# Exploring a minibinder against a Rieske domain protein

The target is a Rieske 2Fe-2S domain-containing protein from Actinomycetota.

Target sequence: MVDFEAVGRLEEIPDGGMKQVIAHGEPIGLYRVGDDVYAVHDYCTHEQTELTEGEFDPDDCEVECPLHGSRFNVVTGEVRILPATKPVATYEVKIEDGMVQVGPQRVRSGSRRD

Starting binder sequence: SEAEALAAEKAEIDRLYEELNPLFRRVLALGEDSPEGRRLKAEFYRRMAVLVPRRRALMRRMAAYRQ

Predicted structure:
């Protein structure tokens, strides 16, 4: 069982912005939209480039890999724009008293559906 | 209005990006290292090279408008 790990305060992430943290020994990107934070593994599944070095669109909740332009939805981990073909891992997040905590990797509900 | 112009440009850029997904799916179907796959992959990246900076410029315009 993977516990929630405190990774920083909410105000350390600009609204509409992103920040790399280390949680559970992994590089994880945090993406802030208002009072919500999403956590996604920071490596693009195409070429393992750090997604937090790219561009984040907070309106569509999409991060763009800086190397080849793959885009991922940070809420679901799903690929929106190729060449990446595999989703990125997403993680549970909770925020208590302004402290952002990253929990276990989410189980993908559709991992066996197709 | 400026908001409508920005939204229209975003919609056009997003549409052009989504035309690229079928192109890359063909690359995958043919094999990325096949002769035709390599040709289509090069075309995909040529189009991406135009769209990426165009989208980034739009994102800067949108950020400035929200200021």
């Amino acid at each position: 069982m993977v516990d929630f790990e405190a990774v920083g305060r909410l105000e350390e992430i600009p609204d509409g912005g992103m920040k790399q943290v280390i949680a559970h020994g992994e590089p994880i990107g945090l993406y802030r939209v208002g009072d919500d934070v999403y956590a996604v593994h920071d490596y693009c599944t195409h070429e393992q480039t750090e997604l937090t070095e790219g561009e984040f669109d907070p309106d569509d909740c999409e991060v763009e890999c800086p190397l080849h332009g793959s885009r991922f939805n940070v809420v679901t981990g799903e690929v929106r724009i190729l060449p990446a073909t595999k989703p990125v891992a997403t993680y549970e997040v909770k925020i208590e008293d302004g402290m952002v905590q990253v929990g276990p990797q989410r189980v993908r509900s559709g991992s066996r559906r197709d | 209005s400026e908001a409508e112009a920005l939204a229209a440009e975003k919609a056009e850029i997003d549409r052009l990006y989504e035309e690229l997904n079928p192109l890359f799916r063909r690359v995958l179907a043919l094999g990325e290292d096949s002769p035709e796959g390599r040709r289509l992959k090069a075309e995909f990246y040529r189009r991406m090279a135009v769209l990426v900076p165009r989208r980034r410029a739009l994102m800067r315009r949108m950020a400035a408008y929200r200021q």

All structures and outcomes here are computed predictions, with no experimental check.

## 1. What does A63R do in the binder's second helix?

Result: The predicted effect is positive, and this mutant becomes the best design so far. Alanine has no stable contact with the target, whereas the long, positively charged arginine forms a salt bridge with target E55. The charges match, though this comparison alone cannot separate the bridge from other effects of replacing alanine.

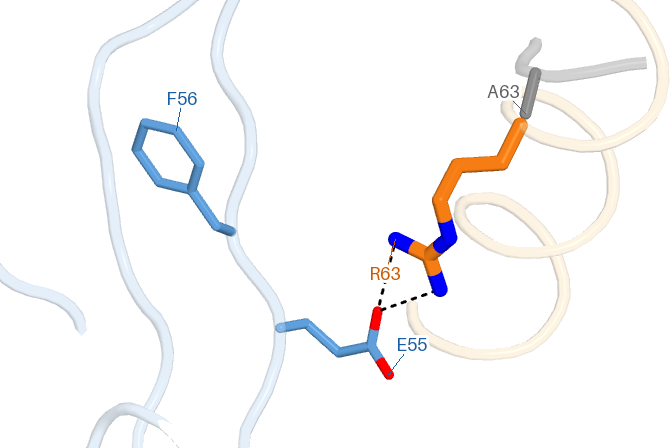
A63R beside target E55 and F56, with the old side chain in gray, the new one in orange and target residues in blue. Here and below, any dashes link polar atoms that lie close in one sampled model; the text follows the consensus of the predictions, so the two can differ.

## 2. How does M48S fare in helix 2?

Result: It is computed to be strongly unfavorable, so methionine stays. M48 rests against target G69, while serine only grazes target H68. Binder R56 also switches its salt bridge from target E64 to E55. Glycine has no side chain, so covering it probably takes a reach that serine lacks.

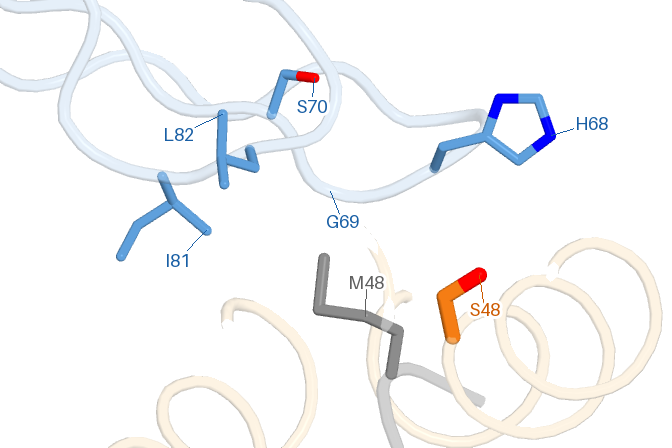
M48S near target H68, G69 and L82.

## 3. What about M48K and R55Y together in helix 2?

Result: The pair has a negative predicted effect and is dropped. Lysine still covers target G69 and adds hydrogen bonds to the backbone of target H68, G69 and L82. Tyrosine lies against target E55, E64 and R71, removing a positive charge near R71 but losing arginine's salt bridge to E64. That loss, or partly burying lysine's charge, may outweigh the new bonds, but neither substitution is tested alone.

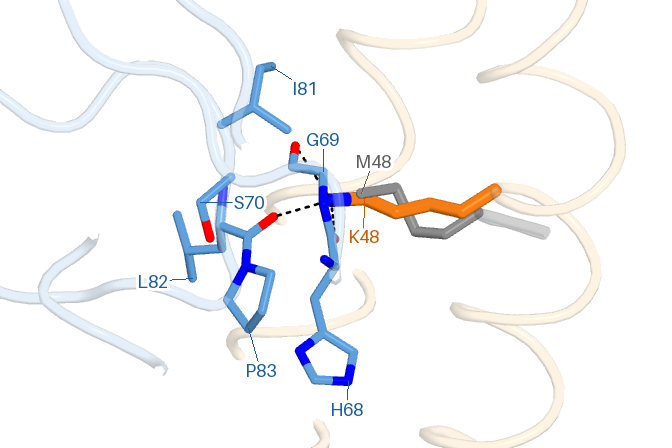
M48K near target H68, G69 and L82.

## 4. What happens with V52P in helix 2?

Result: The prediction is essentially unchanged, and valine stays. Valine only brushes target E64 and G69. Proline packs against E64, while binder R56 loses its salt bridge to that residue. Binder Y17 and E18 gain contacts with target R71 and R80, respectively, so gains and losses may cancel.

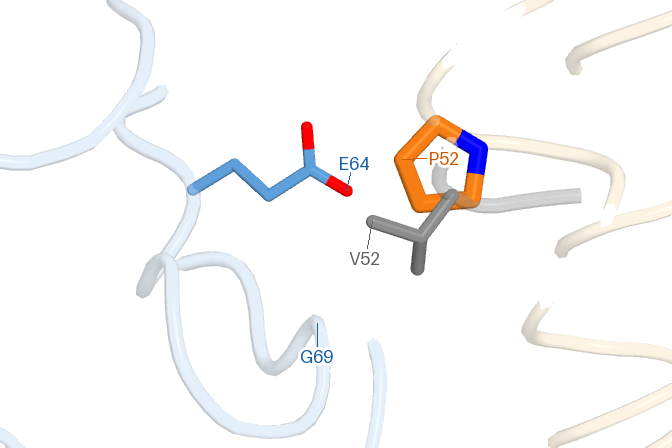
V52P beside target E64 and G69.

## 5. How does M62K play out late in helix 2?

Result: This substitution is computed to be favorable and is carried forward. Methionine hardly reaches target D59, but lysine forms salt bridges with both target D57 and D59. A polar side chain plausibly suits this acidic edge better than a greasy one.

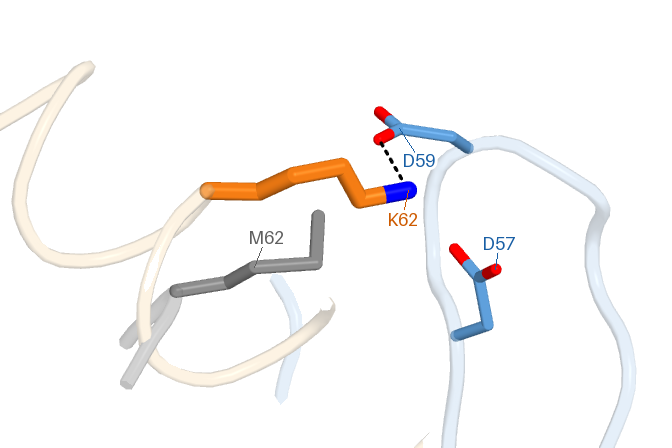
M62K with target D57 and D59.

## 6. What does N21V do in helix 1?

Result: The predicted effect is strongly negative, and asparagine remains. N21 hydrogen-bonds to the backbone of target R80 and L82 and also packs against L82. The mutant cannot be placed reliably on the target, so its contacts are unknown. Valine's side chain cannot make those hydrogen bonds, which suggests that they help anchor the binder.

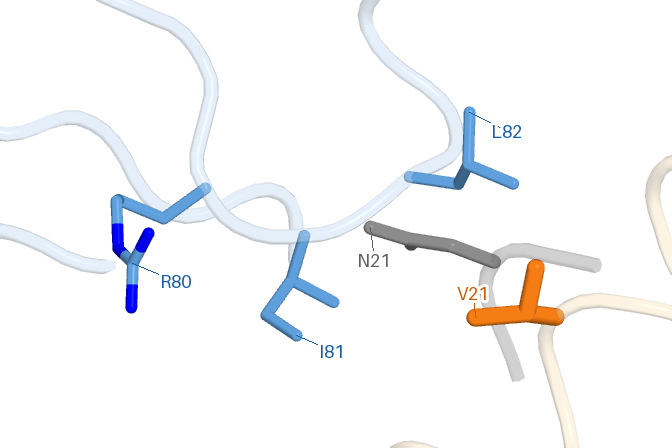
N21V alongside target R80, I81 and L82.

## 7. What comes of E18D in helix 1?

Result: The change is computed to be favorable and joins the best design so far. Glutamate pairs with target R80 in the starting design but has no lasting contact by this stage. Aspartate restores the salt bridge. The charge is the same, so the shorter, less flexible side chain may simply hold it in a better place.

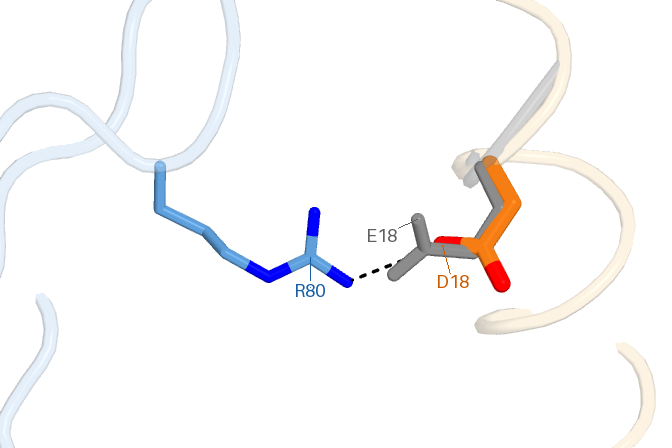
E18D next to target R80.

## 8. How does R66K fare at the end of helix 2?

Result: Its predicted effect is neutral, so arginine stays. Both side chains form a salt bridge with target D59, and either positive group appears to serve.

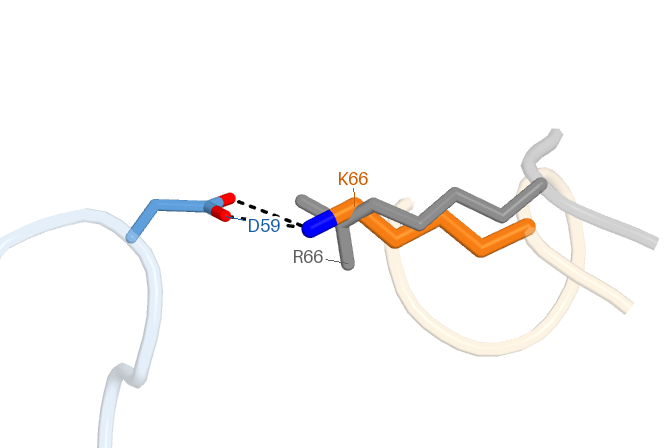
R66K beside target D59.

## 9. What happens with D18H in helix 1?

Result: This mutant is computed to be unfavorable, and aspartate is retained. Histidine loses the salt bridge to target R80 and finds no stable replacement. Being mostly uncharged, it offers arginine little attraction, which fits a preference for a well-placed acid here.

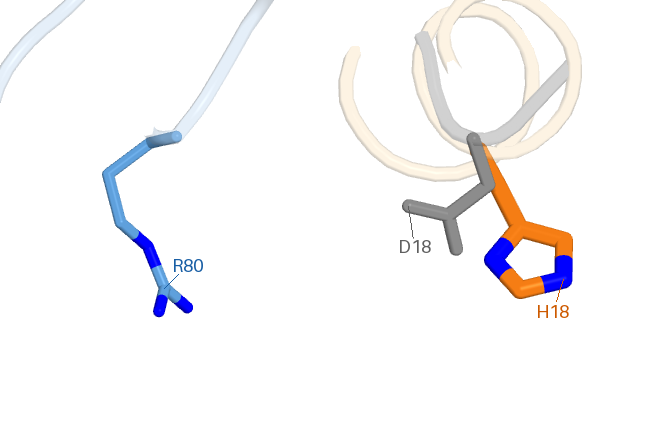
D18H next to target R80.

## 10. What do R56H and M59L do together in helix 2?

Result: Their predicted effect is positive, and both enter the best design so far. Histidine keeps arginine's packing against target E55 and trades the salt bridge with target E64 for a hydrogen bond and packing. Leucine, like methionine, lies against target E55 and D57. Less flexible side chains may fit this surface more neatly, but the gain cannot be assigned to either substitution.

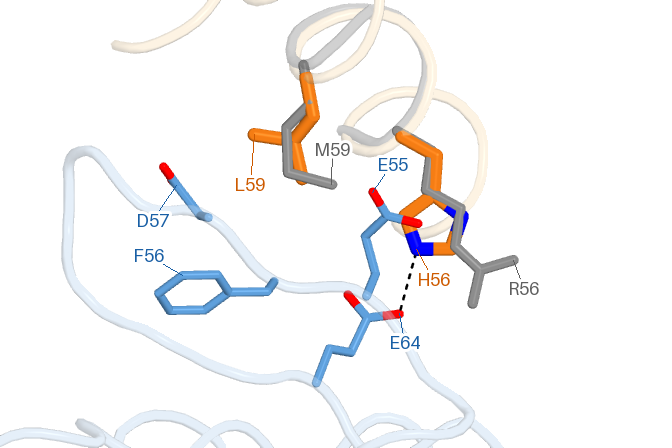
R56H and M59L with target E55, F56, D57 and E64.

## 11. What about L59R in helix 2?

Result: The predicted effect is negative, so leucine stays. Leucine packs against target E55 and D57. Arginine keeps the D57 contact, forms a salt bridge with E55 and hydrogen-bonds to the backbone of target F56. These contacts look attractive and do not explain the decline.

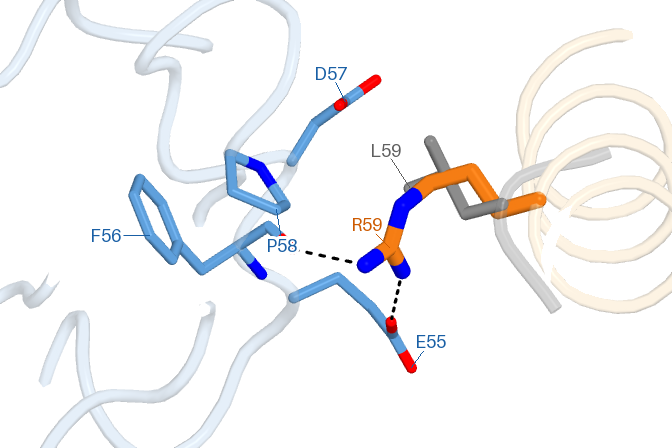
L59R near target E55, F56 and D57.

## 12. How does K62T play out in helix 2?

Result: It is computed to be about neutral, and lysine is kept. Threonine gives up the salt bridges to target D57 and D59 and only skims D59, while binder D14 comes near the like-charged target D60. The earlier gain at position 62 may therefore owe more to replacing methionine with something polar than to the bridges.

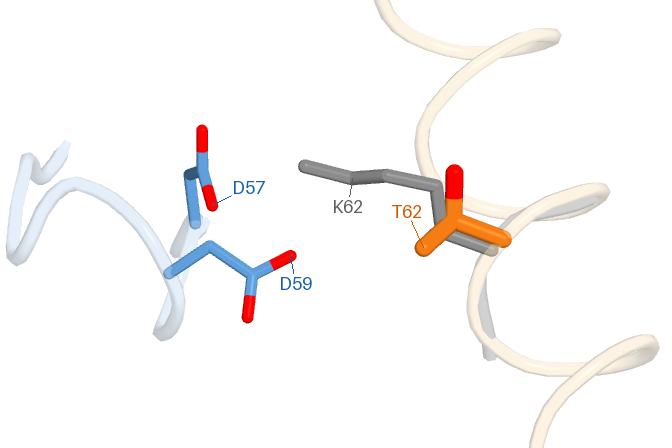
K62T with target D57 and D59.

## 13. What comes of pairing N21A in helix 1 with R63K in helix 2?

Result: The combination is computed to be unfavorable and is set aside. Alanine loses the hydrogen bonds to the backbone of target R80 and L82, keeping only a faint touch on L82, which binder F44 now also contacts. Lysine does not maintain the salt bridge to target E55. The N21V outcome makes position 21 the likelier cause, though this mutant cannot settle it.

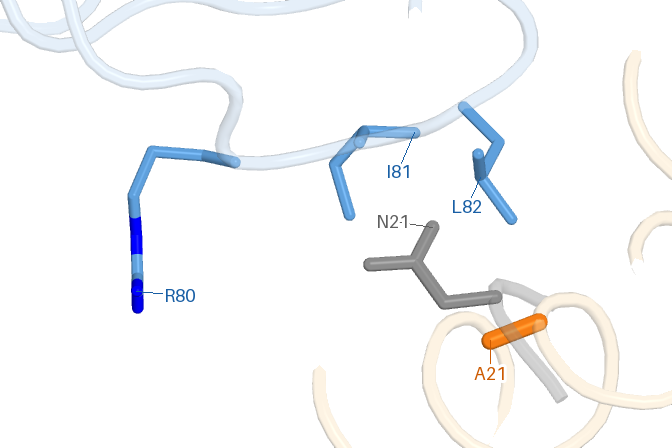
N21A alongside target R80, I81 and L82.

## 14. What does R66M do at the end of helix 2?

Result: Little changes in the prediction, and arginine remains. Methionine loses the salt bridge with target D59 and makes no stable contact. Exposed salt bridges often contribute little because water competes for both charges, and that may apply here.

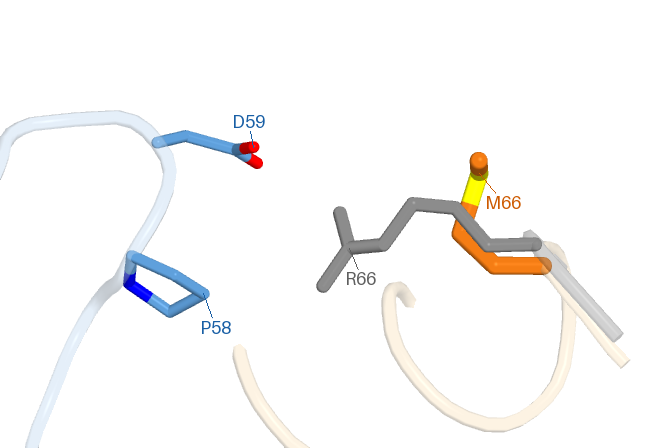
R66M beside target P58 and D59.

## 15. How does K10L fare early in helix 1?

Result: A large negative effect is predicted, so lysine stays. K10 forms a salt bridge with target D60, whereas leucine has no lasting partner. Binder R55 also loses its bridge to target D57, and binder H56 its packing against target E64. New contacts, including a bridge from binder D14 to target R71, do not compensate. Lysine may help position the whole binder along the acidic loop.

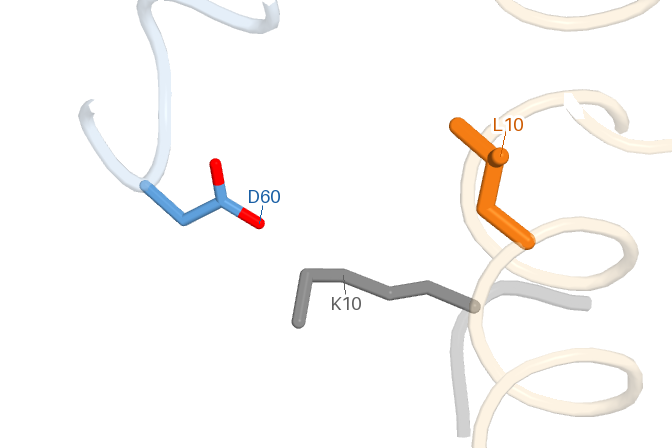
K10L next to target D60.

## 16. What happens with R63Q in helix 2?

Result: The computed outcome is about the same, and arginine is retained. Glutamine loses the salt bridge to target E55 without gaining another stable contact. That bridge therefore seems dispensable, and the contacts leave the earlier advantage over alanine unexplained.

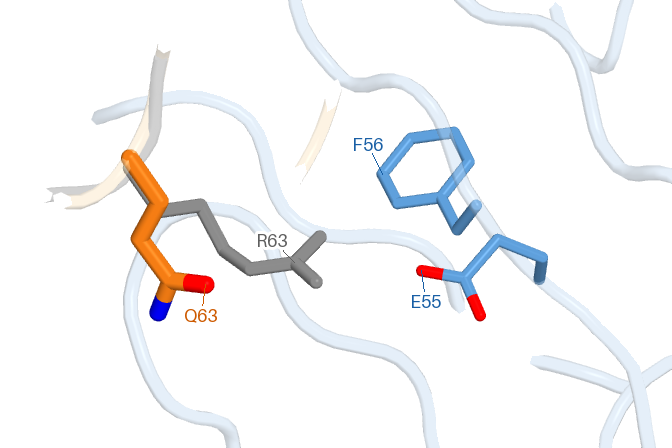
R63Q beside target E55 and F56.

## 17. What about F24M in helix 1?

Result: The predicted effect is neutral, so phenylalanine stays. Both side chains nestle against target L82 and P83, suggesting that this nonpolar patch accepts hydrophobic bulk with or without a ring.

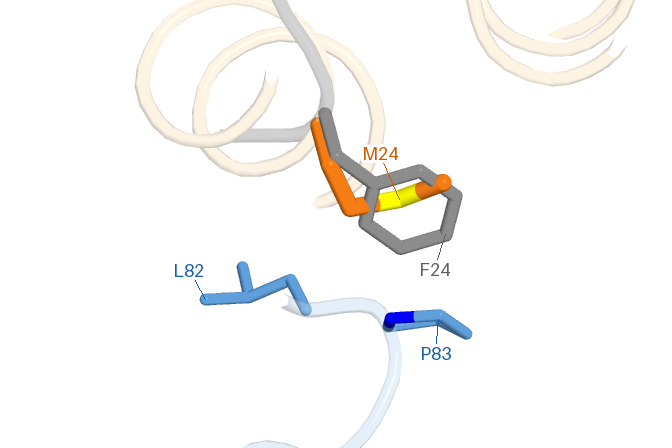
F24M with target L82 and P83.

## 18. What does Y45F do in helix 2?

Result: No clear difference is predicted, and tyrosine is kept. Tyrosine rests against target H68, and phenylalanine holds that contact while adding target P83. The hydroxyl group appears to contribute little.

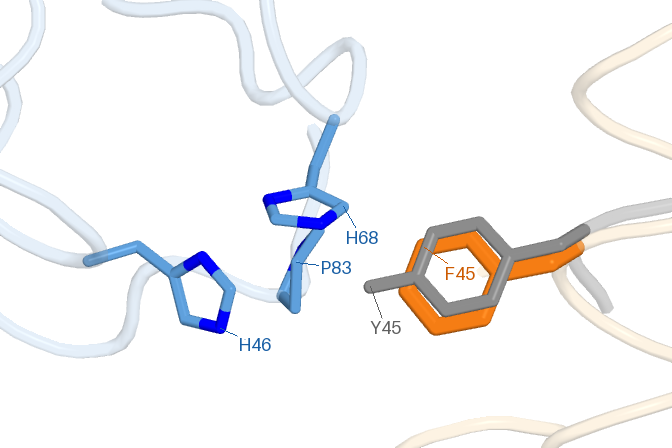
Y45F near target H46, H68 and P83.

## What does this target want from a binder?

The best design overall carries E18D, R56H, M59L, M62K and A63R. It is computed to be far more favorable than the start, with a confidently predicted interface.

Final binder sequence: SEAEALAAEKAEIDRLYDELNPLFRRVLALGEDSPEGRRLKAEFYRRMAVLVPRRHALLRRKRAYRQ

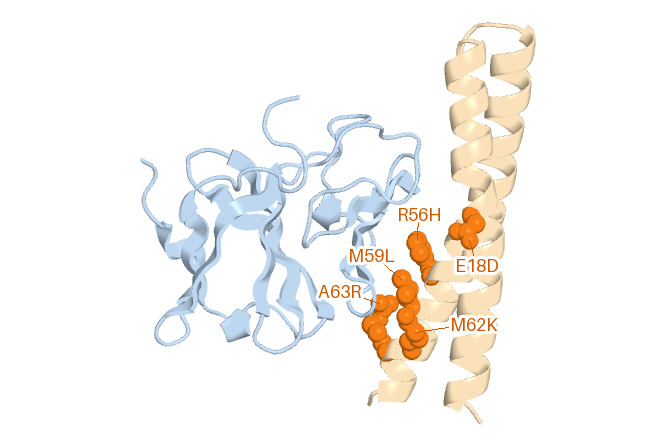
The final complex, with the target in pale blue, the binder in pale orange and side chains that differ from the start as orange spheres.

The predictions favor a binder that engages two regions. Around target G69 and the loop from R80 to P83, they favor binder N21 for backbone hydrogen bonds, a long nonpolar M48 and a short acid at position 18. Binder Y17, F24, F44 and Y45 supply the surrounding packing, with methionine tolerated at 24 and phenylalanine at 45.

Along the target's acidic stretch from E55 to E64, they favor binder K10 opposite target D60, and binder H56 and L59 as a pair. Binder R55 bridges target D57 and E64, though it is never tested alone. Positions 62 and 63 do well with positive or neutral polar side chains, and the charge at 66 appears optional.

The predictions argue against removing the binder's amide at 21, shrinking 48 to serine, losing the charge at 10 or 18, or placing arginine at 59. Extra polar contacts do not reliably improve a design, and a few well-placed ones seem to matter most.